# Antibody Fv replacements against a Sphingomonas DUF559 domain-containing protein

Target sequence: MKLEGSIPGRDNAKRLRKQMTPPEIALWLALRANEEGLRFRRQHAAGLYVLDFYCAPARLAIEVDGEAHNHGKRPERDAAREAWLTAQNIQVLRYPTREMLVNLDDVIRQITSVALQRRTIIES

Starting Fv, numbered sequentially along each chain: VH: EVQLVQSGAEVKKPGSSVKVSCKASGGTFRYSGVSWVRQAPGQGLEWMGGISPLGGIANYAQKFQGRVTITADESTSTAYMELSSLRSEDTAVYYCARIVYTEDGTFSDSWGQGTLVTVSS VL: NFMLTQPHSVSESPGKTVTISCTRSSGSIGDSYVYWYQQRPGSAPTTVIYRDSKRMSGVPDRFSGSIDSSSNSASLTISGLKTEDEADYYCQSKDRSTRAYVFGGGTKLTVL

This is the structural model for those sequences.
């Protein structure tokens, strides 16, 4: 199933791609290595939402907390978003900005491991 | 290709300090950080510490905690490593290194040419 | 921090294959990525393998890296040896608890 965003989500994704924060840029540059055939897209529109990074073969989203999202300030909207993503069989991994600064290799290793495991399950 | 150019060789007395610079040509440390590695004569590579991209968070090997300070100046694209309370066993070649992912997703690295620091009475 | 143990030296003839081991003393070799560096005499190191098994741009495909969880080790394998491969080789990994990087002791490769 192709996960395409709505028209408002697509417009938001276009605008946001021009304004990535420096920690998001660091993660993006690392993810572009396309390791193991795991292609990630940035600022991916999904329904009414925009995912910081998304790998379609693994149905896996990656989000950098603290600069792109204010978790805890919109609990009802956050819960609706997570419920919708779960219903789409999308797993979300969240990382604080500090992890991008000090543990980027560990973050990439975890992302790759989860993505490969999920792709195997989805393809079976 | 980004090159890292380090400051020149130094001769130091025990108990003094040395500050080695590492300047990036055509690039920045903003997204890749910098590591410092030394190599005593005839010995292997030893990690001393590094400084993260963005915000300049330093991390040091336990062996050097309290004697090493690693900083970066983004405006000049230069990183620094300062080692204090020098001893003869600190005689080594000191390298800076950075790892960069390019916009096309390829992996690249750069190592400085090395800086010989000799500590002798 | 853990230690990474490499053979002190290895030698082999041109055209043959050599494998350099890198054994982690405590914790799992699979906890963090392993990197391999080549250092020719009088030169700074260069990265030849990143993230366990990926070759750096410009590194011949006769260089390969692998992980063996059962022996808790990483390996650098160089096939079709050439005299230009003569160098010191270092593995490197990270201690996740301290965020410290750890180098192996290095292996001198001689190509006769």
């Amino acid at each position: 199933m192709k996960l395409e965003g709505s028209i408002p989500g697509r417009d938001n994704a276009k605008r946001l791609r021009k304004q990535m924060t420096p920690p998001e840029i660091a993660l993006w540059l690392a993810l572009r290595a396309n390791e193991e055939g795991l292609r990630f897209r940035r600022q991916h529109a999904a329904g009414l939402y925009v995912l910081d990074f998304y790998c379609a073969p693994a149905r896996l989203a990656i989000e950098v907390d603290g600069e792109a999202h204010n978790h805890g300030k919109r609990p009802e909207r956050d819960a609706a978003r997570e419920a919708w993503l779960t219903a789409q069989n999308i797993q979300v991994l969240r990382y604080p900005t500090r992890e991008m600064l000090v543990n980027l290799d560990d973050v990439i290793r975890q992302i790759t491991s989860v993505a490969l495991q999920r792709r195997t399950i989805i393809e079976s | 290709e980004v090159q890292l150019v380090q400051s020149g060789a130094e001769v130091k007395k025990p108990g003094s300090s040395v500050k080695v610079s590492c300047k990036a040509s055509g690039g920045t440390f903003r997204y890749s950080g910098v590591s410092w590695v030394r190599q005593a004569p005839g010995q292997g590579l030893e990690w001393m510490g590094g400084i993260s991209p963005l915000g300049g968070i330093a991390n040091y090997a336990q062996k050097f905690q309290g004697r090493v300070t690693i900083t970066a100046d983004e405006s000049t694209s230069t990183a620094y490593m300062e080692l204090s309370s020098l001893r003869s066993e600190d005689t080594a070649v000191y390298y800076c290194a950075r790892i960069v992912y390019t916009e096309d997703g390829t992996f690249s690295d750069s190592w400085g040419q090395g800086t010989l620091v000799t500590v002798s009475s | 921090n853990f230690m990474l143990t490499q053979p002190h030296s290895v030698s082999e003839s041109p055209g043959k294959t050599v494998t350099i081991s890198c054994t982690r003393s405590s914790g799992s070799i699979g906890d963090s990525y392993v990197y391999w560096y080549q250092q020719r005499p009088g030169s700074a190191p260069t990265t030849v393998i990143y993230r366990d098994s990926k070759r750096m741009s410009g590194v011949p495909d006769r260089f390969s890296g692998s992980i063996d969880s059962s022996s808790n080790s990483a390996s650098l394998t160089i096939s079709g040896l050439k005299t230009e491969d003569e160098a010191d080789y270092y593995c490197q990994s990270k201690d996740r608890s301290t965020r410290a990087y750890v180098f192996g002791g290095g292996t001198k490769l001689t190509v006769l």

All structures and effects on binding were computed rather than measured, and may be in error.

## The CDR-H3 and CDR-L1 contacts

The first design carried heavy-chain D104S+G105K+D109H. Heavy-chain Asp104 had grazed target Arg32, Gly105 had grazed target Arg32 and Ala33, and Asp109 had made no stable contact. Computed binding went up, and this became the parent sequence. The new lysine lay against target Arg32 despite their shared charge, while the serine and histidine made no lasting contacts. Elsewhere, heavy-chain Arg30 and Tyr31 gained packing on target Pro22 and Ala26, respectively. Light-chain Tyr50 gained a hydrogen bond to target Glu35, and light-chain Arg99 lost one to target Asn103. No single replacement could be credited.

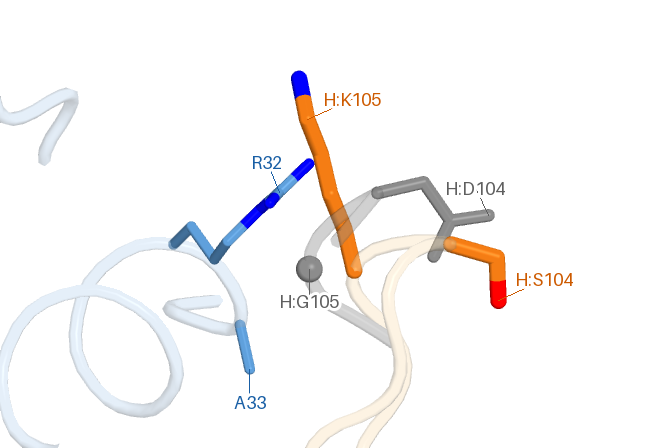
Heavy-chain G105K and D104S beside target Arg32 and Ala33, with old side chains gray, new ones orange and target residues blue. Here and below, any dashes link polar atoms that lie close in one sampled model; only those that persist from model to model count as bonds in the text.

Light-chain Y35R replaced a tyrosine that hydrogen-bonded to target Asp105. The result was a far poorer predicted binder. Arginine formed a salt bridge with the aspartate, but the bond from light-chain Tyr50 to target Glu35 disappeared. Light-chain Arg51 already paired with target Asp105, so a second cation may have crowded the site.

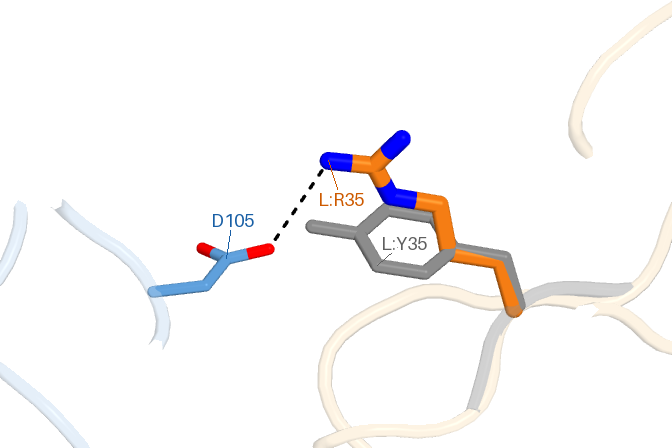
Light-chain Y35R beside target Asp105, with the old binder laid onto the new pose.

Heavy-chain Y101F was combined with light-chain D31L+S32N. The tyrosine had packed against target Leu29, Ala30 and Ala33, the aspartate had made a backbone hydrogen bond with target Arg109, and the serine had brushed target Asp106 and Arg109. Computed binding fell sharply. Phenylalanine lost target Ala33 and leucine lost the backbone bond, although asparagine hydrogen-bonded to target Asp106. Either loss could have contributed.

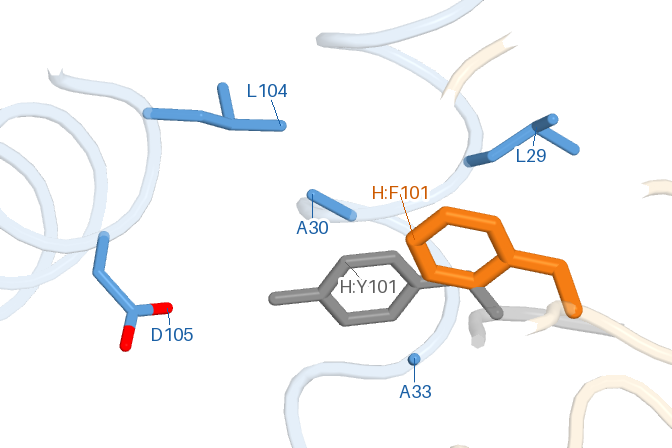
Heavy-chain Y101F with target Leu29, Ala30, Ala33, Leu104 and Asp105.

## Around target residues 98–109

Heavy-chain S52I enlarged a CDR-H2 serine that rested against target Leu101 and Val102. The replacement was predicted to destabilize the complex. Isoleucine kept only target Leu101, which neighbouring heavy-chain Ile57 no longer reached, and heavy-chain Tyr31 lost target Leu29. The branched side chain was probably too bulky for this space.

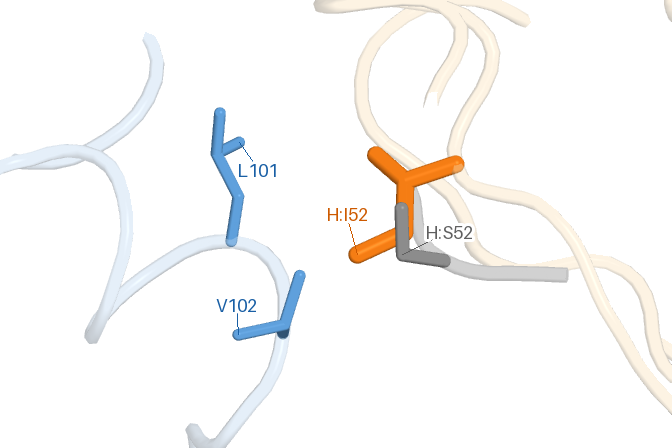
Heavy-chain S52I beside target Leu101 and Val102.

Light-chain Y35R+K94Y+R99H again replaced the tyrosine bonded to target Asp105. In CDR-L3, the lysine had hydrogen-bonded to target Asn103 and formed a salt bridge with target Asp106, while the arginine had touched target Val102 near Arg98. Computed binding dropped steeply. The new arginine paired with target Asp105, the new tyrosine offered only packing in place of the lysine's polar bonds, and histidine made no stable contact. Because Y35R was very unfavorable alone, the cost of the other two remained uncertain.

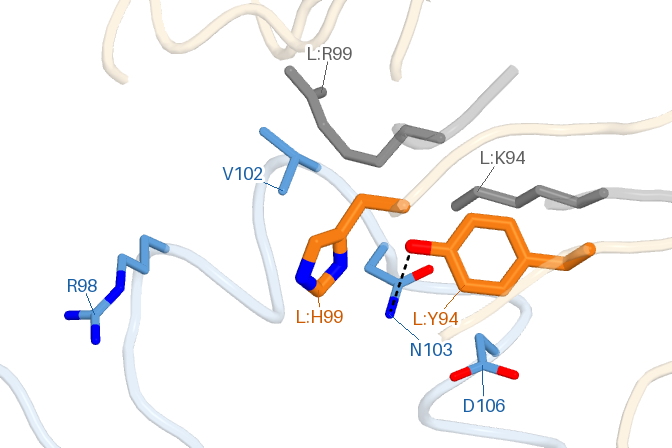
Light-chain K94Y and R99H with target Arg98, Val102, Asn103 and Asp106.

Light-chain R96K exchanged an arginine that lay against target Asp106, close to the like charge of target Arg109. Predicted binding was essentially unchanged, and the parent sequence was kept. Lysine preserved the packing on the aspartate, suggesting that the guanidinium group was dispensable.

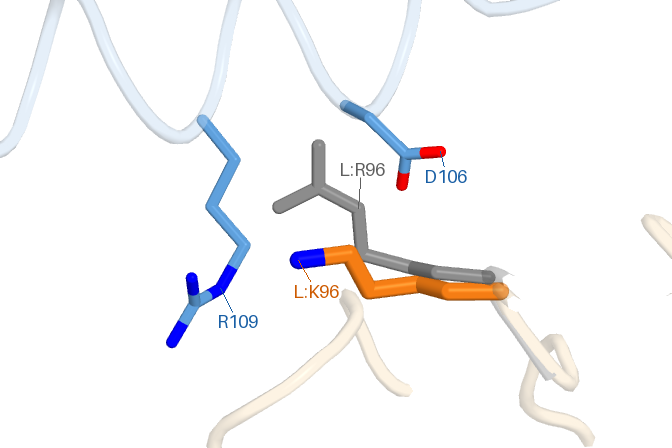
Light-chain R96K beside target Asp106 and Arg109.

Light-chain S32N was next made alone, at the serine that lightly touched target Asp106 and Arg109. Computed binding stayed level, and the replacement was not retained. Asparagine again hydrogen-bonded to the aspartate, perhaps only repaying the cost of displacing water. The earlier decline involving S32N therefore probably arose from the accompanying replacements.

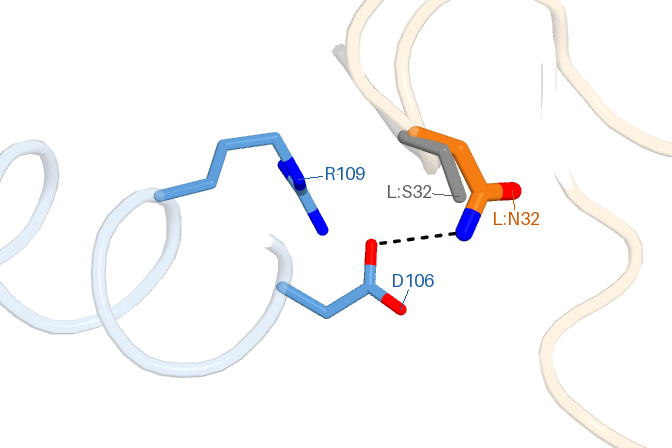
Light-chain S32N beside target Asp106 and Arg109.

Another design joined heavy-chain E103Y to light-chain S32W+K94V. The glutamate had made a backbone hydrogen bond with target Arg32, the serine had skimmed target Asp106 and Arg109, and the lysine had bonded to target Asn103 and Asp106. This was a much poorer predicted binder. It could not be placed reliably on the target, so its contacts were unknown. Loss of the lysine's charge and the bulk of tryptophan were both plausible causes.

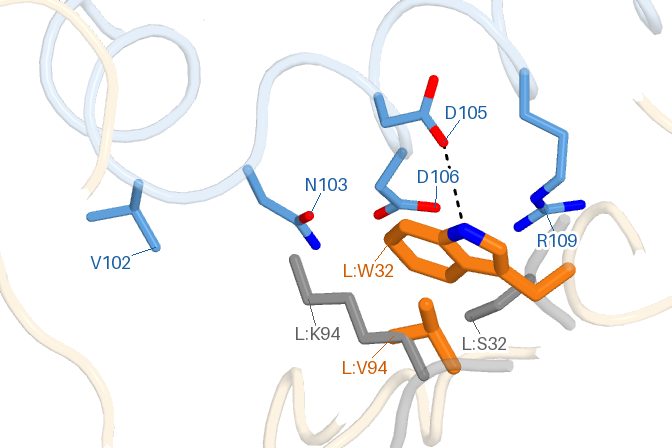
Light-chain S32W and K94V with target Val102, Asn103, Asp105, Asp106 and Arg109.

Heavy-chain I57M altered a CDR-H2 residue packed against target Leu101 and Val102. It was predicted neither to stabilize nor to destabilize the complex appreciably, and the parent sequence stood. Methionine touched target Arg98 and Val102, apparently an even trade.

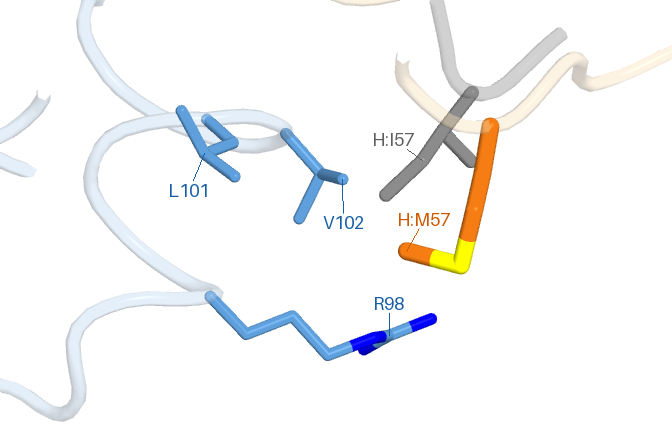
Heavy-chain I57M with target Arg98, Leu101 and Val102.

In light-chain G30W+S32N+Y101E, the original glycine had made a backbone hydrogen bond with target Arg109, the serine had grazed target Asp106 and Arg109, and the CDR-L3 tyrosine had lacked a stable contact. Computed binding went down substantially. Tryptophan kept the backbone bond and asparagine bonded to target Asp106, while light-chain Arg96 lost its packing there. These modest shifts did not explain so large a decline.

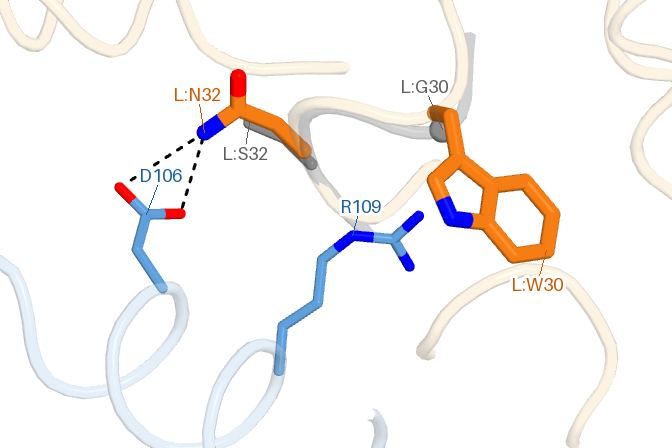
Light-chain S32N and G30W beside target Asp106 and Arg109.

## The heavy-chain loops and target residues 22–33

Heavy-chain T28A shortened a CDR-H1 residue with no persistent target contact. Computed binding scarcely moved, and the replacement was dropped. Alanine also stayed clear of the target, consistent with a position outside the interface.

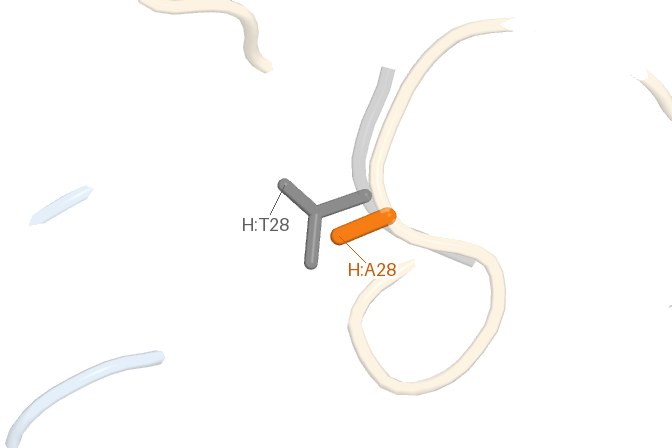
Heavy-chain T28A, with no target residue near enough to draw.

Heavy-chain R30F+Y31F+L54D changed three residues that all touched target Pro22. The tyrosine also covered target Ile25, Ala26 and Leu29, and the leucine reached target Pro23 and Leu101. The design was about as good a predicted binder as the parent sequence, which was retained. Neither phenylalanine held a stable contact, and aspartate kept only target Leu101. New packing by heavy-chain Pro53 on target Leu101 and light-chain Tyr35 on target Asp105 may have compensated, or the lost patch may have contributed little.

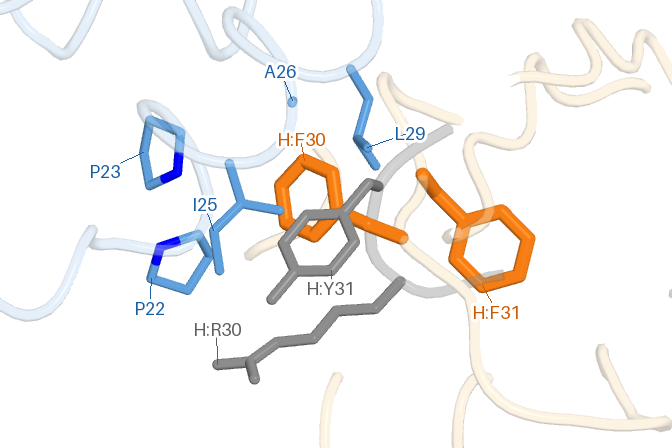
Heavy-chain Y31F and R30F with target Pro22, Pro23, Ile25, Ala26 and Leu29.

Heavy-chain L54R+K105F was paired with light-chain Y35F. The leucine had contacted target Pro22, Pro23 and Leu101, the lysine had lain against target Arg32, and the tyrosine had bonded to target Asp105. Together, the replacements were predicted to destabilize the complex. Heavy-chain Phe105 packed against target Trp28, Leu29 and Arg32, but the new arginine only grazed target Pro22, and light-chain Phe35 lacked the hydroxyl for the hydrogen bond. These losses may have outweighed the added packing.

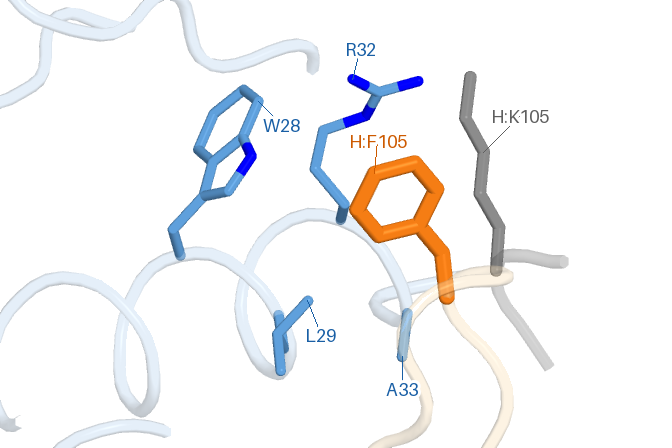
Heavy-chain K105F with target Trp28, Leu29, Arg32 and Ala33.

Heavy-chain V34I added one carbon to a CDR-H1 residue without a stable target contact. Computed binding rose, and the design became the parent sequence. Isoleucine did not engage the target either, and heavy-chain Arg30 lost its packing on target Pro22. The contacts did not explain the gain, though better packing beneath the loop was possible.

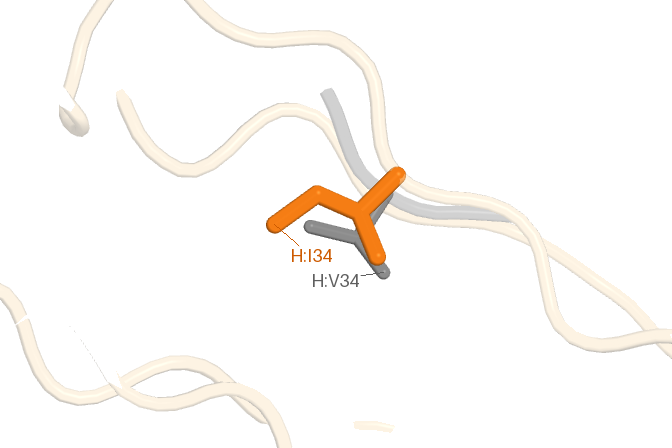
Heavy-chain V34I, with no target residue near enough to draw.

## The whole interface

The best design combined heavy-chain V34I+D104S+G105K+D109H with the original light chain. It was a far better predicted binder than the starting Fv, and its interface was modelled with confidence.

Final sequence: VH: EVQLVQSGAEVKKPGSSVKVSCKASGGTFRYSGISWVRQAPGQGLEWMGGISPLGGIANYAQKFQGRVTITADESTSTAYMELSSLRSEDTAVYYCARIVYTESKTFSHSWGQGTLVTVSS VL: NFMLTQPHSVSESPGKTVTISCTRSSGSIGDSYVYWYQQRPGSAPTTVIYRDSKRMSGVPDRFSGSIDSSSNSASLTISGLKTEDEADYYCQSKDRSTRAYVFGGGTKLTVL

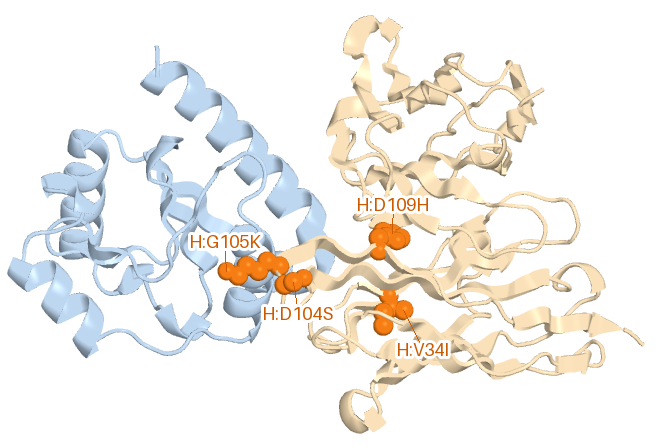
The final complex, with the target pale blue, the binder pale orange and side chains differing from the start as orange spheres.

The predictions favored a polar light-chain surface matched to the target's acidic residues. Light-chain Tyr35 supplied a hydroxyl for target Asp105, and light-chain Tyr50 one for target Glu35. Salt bridges joined light-chain Arg51 to target Glu35 and Asp105, light-chain Lys54 to target Glu36, and light-chain Lys94 to target Asp106, although only the last of these cations was varied.

On the heavy chain, they favored packing by Tyr101 on target Leu29, Ala30 and Ala33, and a small Ser52, which in the final model hydrogen-bonded to the backbone of target Leu101. Isoleucine or methionine suited heavy-chain position 57, and isoleucine was preferred to valine at 34.

The clearest replacements to avoid were light-chain Y35R and heavy-chain S52I. Replacing light-chain Lys94 or heavy-chain Tyr101 also looked unfavorable, though both were tested only in combinations. An added hydrogen bond or salt bridge was not in itself enough to raise computed binding.